Mutations at the interface of a minibinder with a DUF4267 protein

The starting design is a 63-residue minibinder that lays its second and third helices across a largely helical face of its target, a DUF4267 domain-containing protein from an Actinomycetes bacterium.

Target sequence: MEDRELATLLGWTRIGVGAAFVMAPAKTSKLWMGENVDSVFTRMAGRTLGARDLALGVGLLTAIRRDSPARGWLEAGVLADSVDTFSATVGLRRLPKIRSLLFIAAGAGSVVAGRRLTGSGDLA

Starting design: MILELLRSDDPDDFIKGLFLFAADGTVPYVAKRIRADEDPEVRELAERVFVAGLREADESLSD

Computed backbone of the complex, before any changes:
Amino acid sequence: MEDRELATLLGWTRIGVGAAFVMAPAKTSKLWMGENVDSVFTRMAGRTLGARDLALGVGLLTAIRRDSPARGWLEAGVLADSVDTFSATVGLRRLPKIRSLLFIAAGAGSVVAGRRLTGSGDLA
Amino acid sequence: MILELLRSDDPDDFIKGLFLFAADGTVPYVAKRIRADEDPEVRELAERVFVAGLREADESLSD
């Protein structure tokens, strides 16, 4: 897969995940936590994380479309995905293991993709 | 405080700790990334969706 195509996929994935968290934070959080975590705090926090991912995805895709340097957006995405993956790993202590492991695998995959893209320099 | 939440025996505290850890550094970093971008269109579009999502988050306090 070409770097530009991989970066585009990463951007759309972030938009999709971000939109899910903004629009349905409790339902989206349930996919990895396995239980109803619906509260004022979790709705607010989930939507905030969704806003973060929407900005990362839109920023990355717009930079690619405009042939503007995308490295900063890739680096920010790697940071966010790394922190999310670590958070999900800590979540293994008390949350459903299978769902948490799937979320961790997805997050780790995104980190590897983002590091590869920033390391290649093609989209700088 | 985040560590205290993550170490708490209360499941609600644990979940709060996970969300706070994920958001605490990364959300402000993205805000700075938006402001730092030199392309006005990239900056404007990223900011628009970021603000829209944050508005949805703020409206959760009214639920």
């Amino acid at each position: 897969m070409e770097d530009r195509e991989l970066a585009t996929l990463l951007g759309w994935t972030r938009i999709g995940v971000g939109a899910a968290f903004v629009m349905a934070p409790a339902k989206t959080s349930k996919l990895w936590m396995g239980e109803n975590v619906d509260s004022v705090f979790t709705r607010m926090a989930g939507r905030t994380l969704g806003a973060r991912d929407l900005a990362l995805g839109v920023g990355l895709l717009t930079a690619i479309r405009r042939d503007s340097p995308a490295r900063g957006w890739l680096e920010a995405g790697v940071l966010a995905d790394s922190v999310d993956t670590f958070s999900a790993t800590v979540g293994l202590r008390r949350l459903p293991k299978i769902r948490s492991l799937l979320f961790i695998a997805a997050g780790a995959g995104s980190v590897v993709a983002g590091r590869r893209l920033t390391g290649s320099g093609d989209l700088a | 405080m985040i560590l205290e939440l993550l170490r708490s025996d209360d499941p609600d505290d644990f979940i709060k700790g996970l969300f706070l850890f994920a958001a605490d550094g990364t959300v402000p970093y993205v805000a700075k990334r938006i402001r730092a971008d030199e392309d006005p269109e990239v900056r404007e579009l990223a900011e628009r969706v970021f603000v829209a999502g944050l508005r949805e988050a703020d409206e959760s306090l009214s639920d």

Helix 2 of the binder runs from target R94 past F41, L49 and V83 to W73. An acidic turn meets target W73 and R66, and helix 3 returns along target V58, A51 and M44. All structures and outcomes here are computed, with each effect judged by comparing predicted interfaces, and none is measured. Each design is made from the best one so far, called the reference, and mutated positions always belong to the binder.

The first design changes K to E at position 16 and A to V at position 22, and comes out far behind in the prediction. In the reference, these helix 2 residues touch target F41 and L49, respectively. The variant cannot be placed reliably, so contacts cannot tell whether charge reversal or added bulk is responsible.

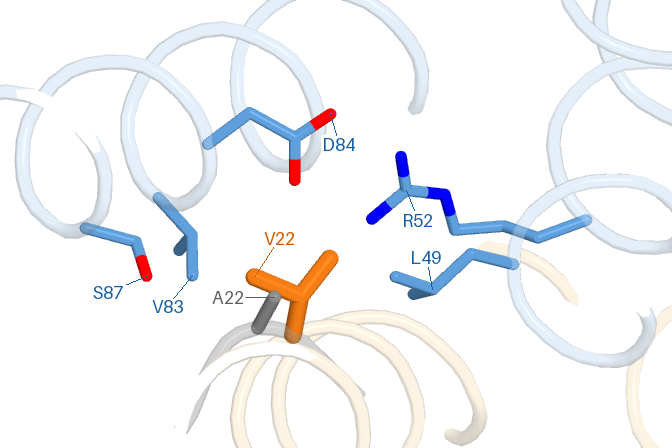
A to V at position 22, overlaid on the reference pose, with the old side chain gray, the new one orange and target L49, R52 and D84 blue. Here and below, any dashes link polar atoms that lie close in one sampled model; the description keeps to bonds found in a majority of the models.

Changing F to L at position 14, D to E at positions 37 and 39, and A to E at position 57 is predicted to be very harmful. Binder F14 spreads over target V90, G91, R93 and R94, whereas leucine reaches only R94. In helix 3, glutamate gives up alanine's fit against target M44, R47 and T48. Both losses of packing plausibly contribute.

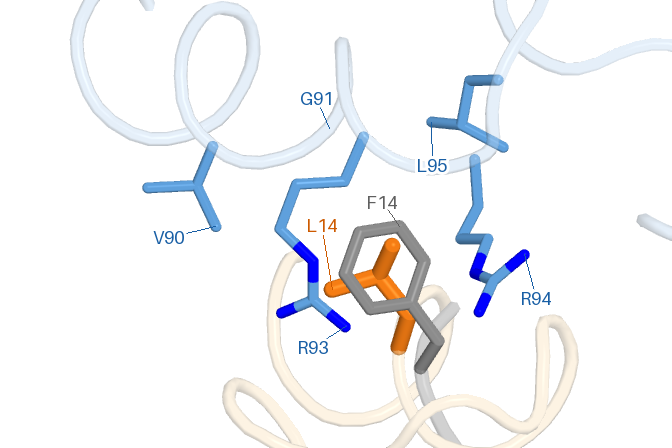
F to L at position 14, beside target V90, G91, R93 and R94.

With A to Q at position 22 and F to I at position 50, the prediction is about level. Glutamine reaches target W32 and hydrogen-bonds to D84 and S87, while isoleucine loses the ring's contact with target R52. Gain and loss may cancel.

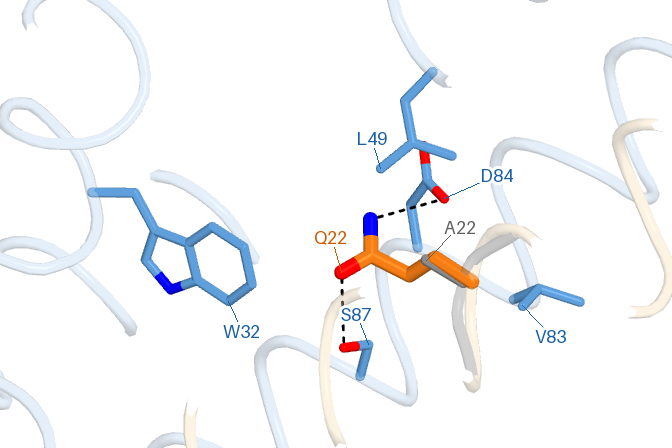
A to Q at position 22, among target W32, L49, D84 and S87.

The next design combines Y to E at position 29, E to D at position 41, G to K at position 53 and L to I at position 61. It falls far behind in the prediction. No dependable pose emerges to explain this, although a carboxylate seems ill suited to replace tyrosine against the nonpolar target residues A76 and L79.

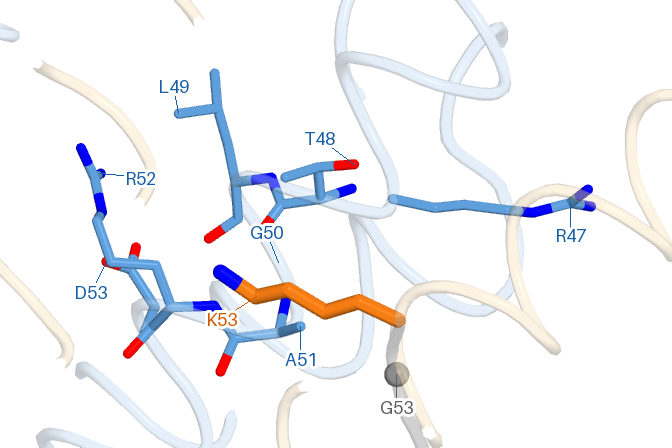
G to K at position 53, overlaid on the reference pose near target R47, G50 and A51.

Mutating D to T at position 12 and K to T at position 16 is predicted to be helpful. Early in helix 2, binder T12 meets target V37, where aspartate had no lasting contact. Binder T16 keeps lysine's contact with target F41 and adds a hydrogen bond to T42. Threonine's methyl and hydroxyl groups appear to suit this mixed surface. The mutations share the credit, and both enter the reference.

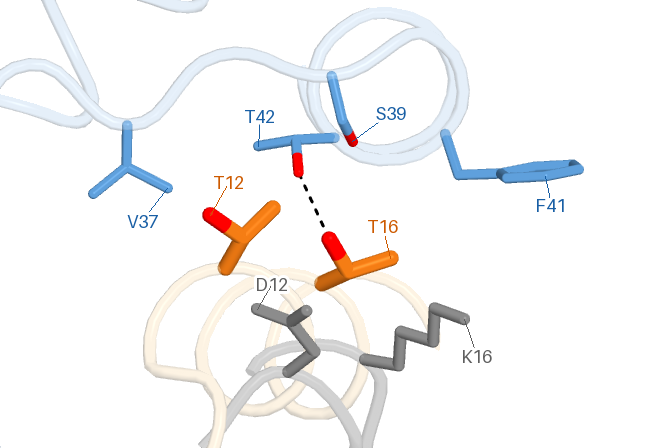
K to T at position 16 and D to T at position 12, with target V37, F41 and T42.

A design with F to M at position 19, G to I at position 25, R to Q at position 33 and L to F at position 61 comes out ahead in the prediction. Isoleucine rests on target V83, offering a side chain where glycine had none, and binder F61 adds target V40 to its contacts with F41 and M44. Methionine covers less than the ring it replaces, retaining target A45 and L49, while glutamine stays against target G72 and W73. The new nonpolar packing may explain the gain, but no mutation is isolated. All four are carried forward.

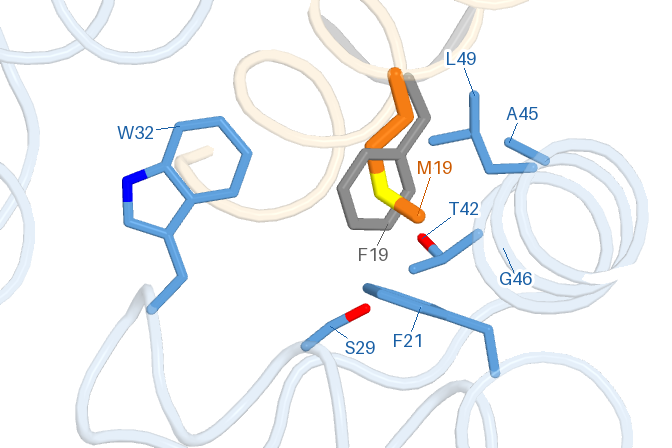
F to M at position 19, with target F21, W32, A45 and L49.

D to E at position 37 with F to L at position 61 is predicted to be harmless, and the reference stands. The longer loop acid keeps its hydrogen bond to target W73 and adds one to S68, perhaps offsetting leucine's loss of target V40.

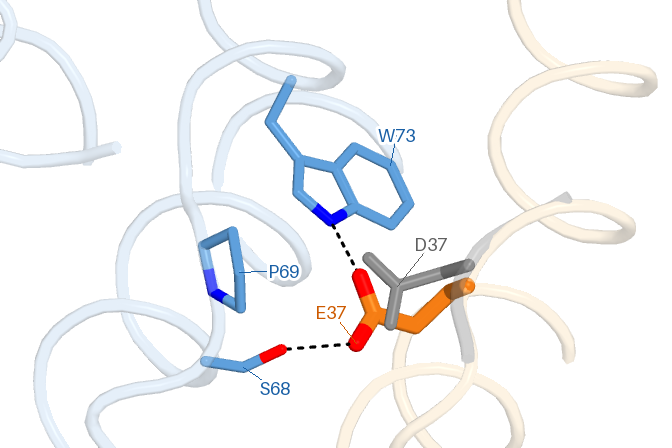
D to E at position 37, near target S68, P69 and W73.

Together, T to K at position 16, V to A at position 42, L to I at position 45 and E to L at position 56 are predicted to be strongly harmful. Lysine forfeits the hydrogen bond to target T42. Binder V42 nestles among target G59, T62, A63 and W73, but alanine reaches only T62, probably leaving a gap beneath the start of helix 3.

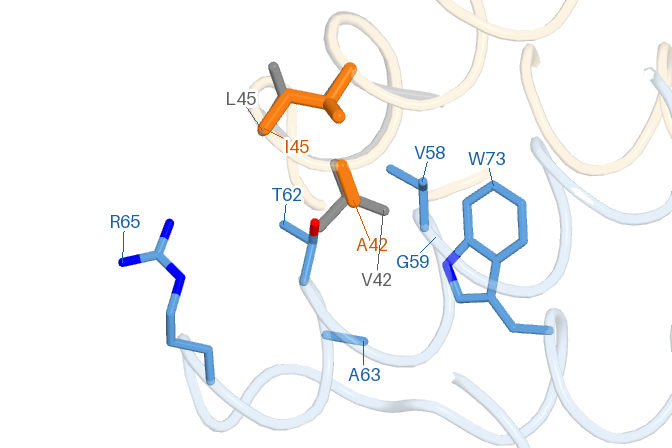
V to A at position 42 and L to I at position 45, with target V58, T62, A63 and W73.

Another design carries S to A at position 8, T to I at position 26, A to N at position 46 and E to P at position 56. The prediction puts it far behind, and its placement is too uncertain to show why. Isoleucine lacks the hydroxyl that threonine can offer its hydrogen-bond partner, target R52, and proline may disturb helix 3.

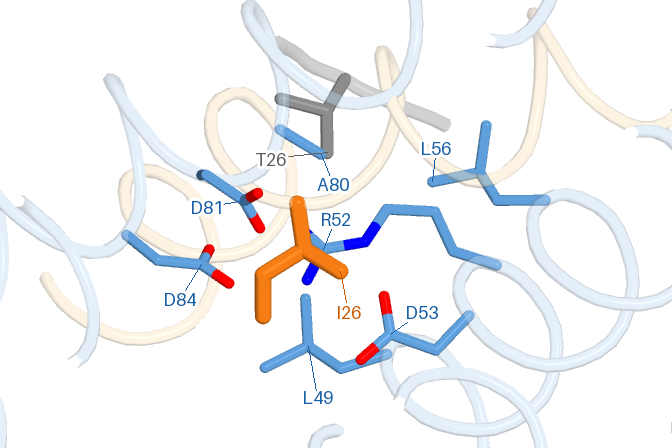
T to I at position 26, overlaid on the reference pose near target R52, A80 and D84.

I to Q at position 15, T to N at position 16, L to V at position 20 and V to Q at position 30 leave the design far behind in the prediction. Asparagine preserves threonine's contacts, and binder Q15 even hydrogen-bonds to the target backbone at S29 and E35. However, binder V20 loses target M44 and A45, and Q30 brings an amide against target A55 and L56. Burying polar groups may cost more than the new bonds repay.

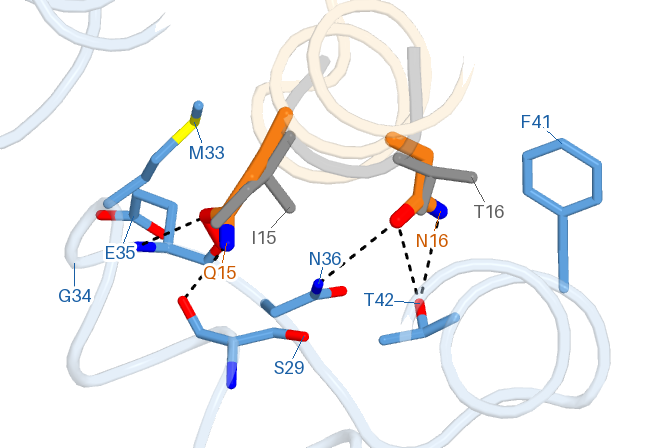
I to Q at position 15 and T to N at position 16, with target S29, M33, E35 and T42.

The combination of F to Y at position 14, A to S at position 22, A to E at position 23 and I to V at position 34 is predicted to be neutral. Tyrosine keeps the ring's packing and hydrogen-bonds to the backbone of target V90, while serine bonds to target R52 and D84. Glutamate and valine still touch target L49 and W73, respectively. The added bonds may merely replace bonds to water.

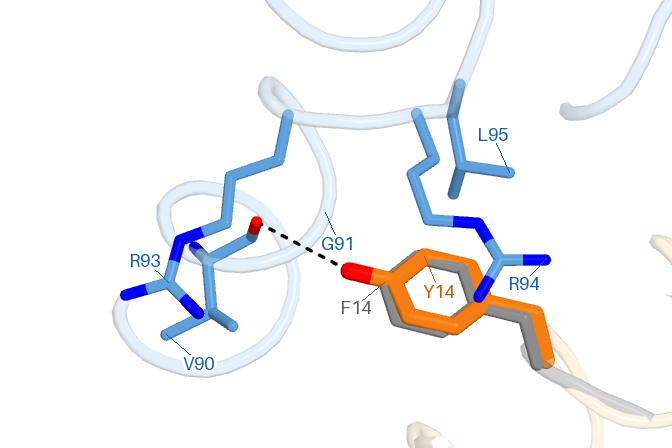
F to Y at position 14, with target V90, G91, R94 and L95.

Changing L to T at position 20, A to V at position 46, L to H at position 54 and E to M at position 56 is predicted to be harmful. Valine gains target A55 and V58, but threonine only grazes target A45 and histidine loses target T48. Binder E41 also gives up its salt bridges to target R65 and R66. These losses apparently outweigh the extra packing.

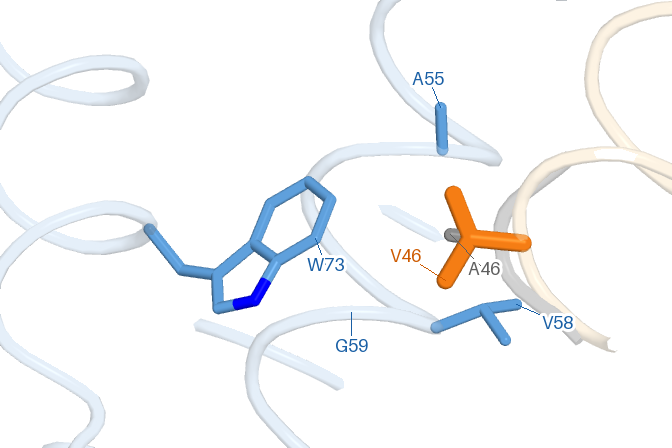
A to V at position 46, with target A55, V58 and W73.

P to D at position 11 and E to D at position 59 leave the prediction essentially unchanged. Binder D11 forms a salt bridge with target R94 but also approaches target E35, so attraction and repulsion may balance. Neither acid at position 59 engages the target consistently.

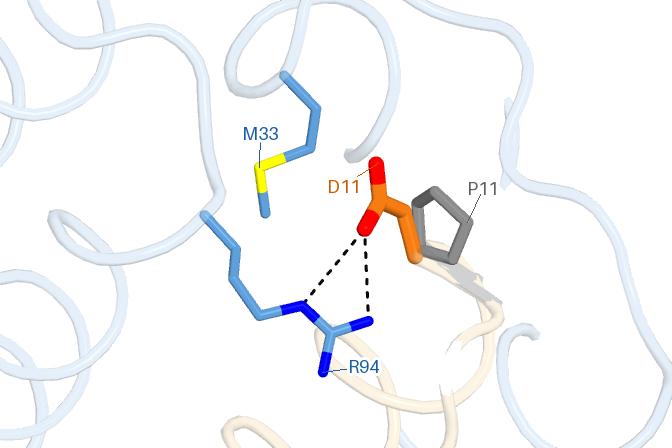
P to D at position 11, with target M33 and R94.

With F to Y at position 14, F to I at position 21, V to W at position 49 and L to I at position 54, the design comes out behind in the prediction. Tyrosine repeats its earlier, tolerated contacts, which points to the other mutations. Binder I21 loses the aromatic contact with target F86, I54 loses target T48, and the bulky tryptophan finds no partners beyond valine's, target L54 and V58.

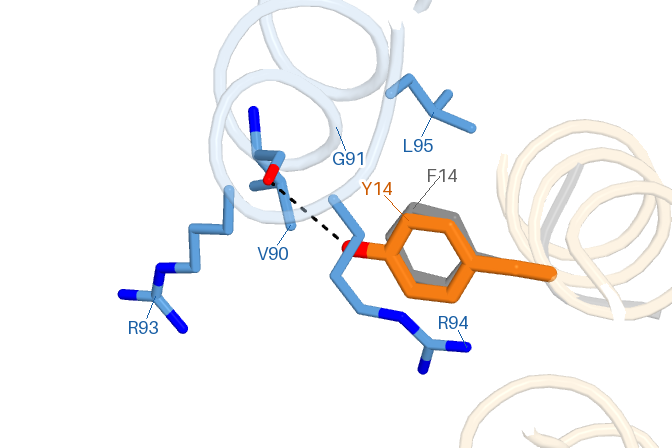
F to Y at position 14, beside target V90, R93, R94 and L95.

A to P at position 23, Y to V at position 29, D to L at position 39 and E to D at position 41 are jointly predicted to be very harmful. Without a trustworthy pose, the reasons are conjecture. Proline may kink helix 2, and leucine cannot replace aspartate's salt bridge to target R66.

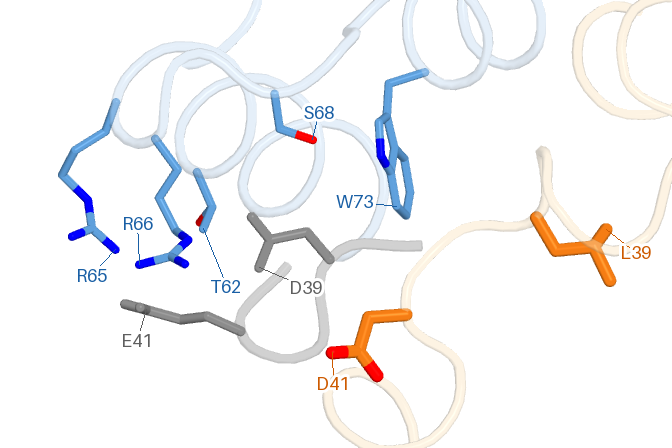
D to L at position 39 and E to D at position 41, overlaid on the reference pose near target R65, R66 and S68.

A design bearing I to V at position 15, D to E at position 39, G to D at position 53 and E to I at position 56 lands far behind in the prediction. Valine trades target V37 for W32 and L95, and glutamate keeps the salt bridge to target R66. Aspartate presses against target V22 and A51, which glycine only skirts. It may push helix 3 outward, since binder F50 loses target R52 and binder A57 loses target M44.

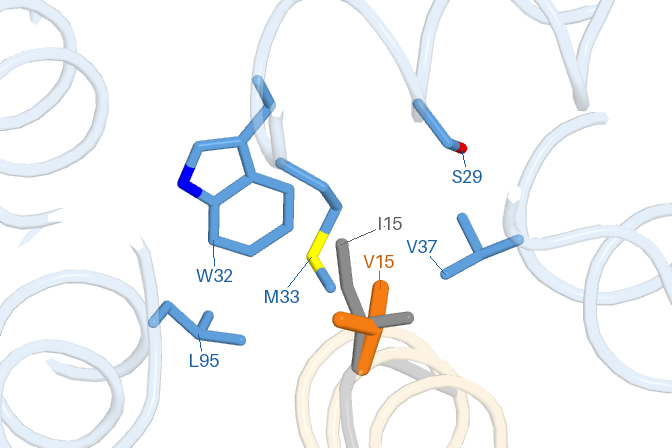
I to V at position 15, with target W32, M33, V37 and L95.

D to E at position 37 with L to A at position 45 is predicted to be harmless. Glutamate preserves the hydrogen bond to target W73, and leucine was only brushing target V58, T62 and R65, so trimming it probably costs little.

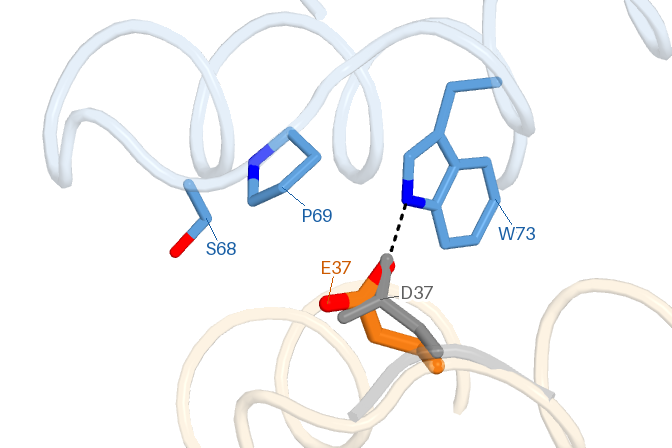
D to E at position 37, beside target S68, P69 and W73.

The best design overall is the sixth, which carries T12, T16, M19, I25, Q33 and F61. It comes out ahead of the start in the prediction, and its interface is modelled with confidence.

Final design: MILELLRSDDPTDFITGLMLFAADITVPYVAKQIRADEDPEVRELAERVFVAGLREADESFSD

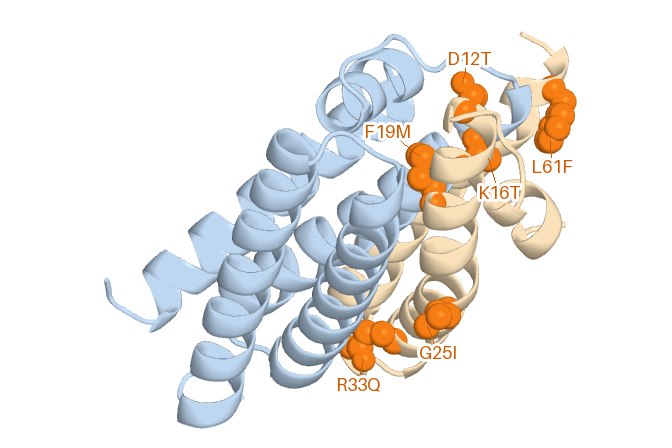
The final complex, with the target pale blue, the binder pale orange and side chains that differ from the start as orange spheres.

For this target, the predictions favor two largely nonpolar helical faces with well-placed polar groups, though all the evidence comes from grouped mutations. On helix 2, they favor threonines at positions 12 and 16 beside target V37 and T42, aromatic rings at 14 and 21 against target R94 and F86, and nonpolar side chains at 15, 19, 20, 25 and 30. Binder T26 supplies a hydrogen bond to target R52, and binder Y29 covers target A76 and L79. Around the turn, either acid serves at 37 beside target W73, while binder D39 and E41 pair with target R66. On helix 3, the favored pattern is valine at 42, leucine at 54, small residues at 53 and 57, and sizeable hydrophobic ones at 50 and 61.

The predictions disfavor designs that put proline within these helices, shrink well-packed side chains, or introduce charge at positions 53 and 57. Extra hydrogen bonds alone do not ensure a predicted gain, especially when they come at the expense of nonpolar packing.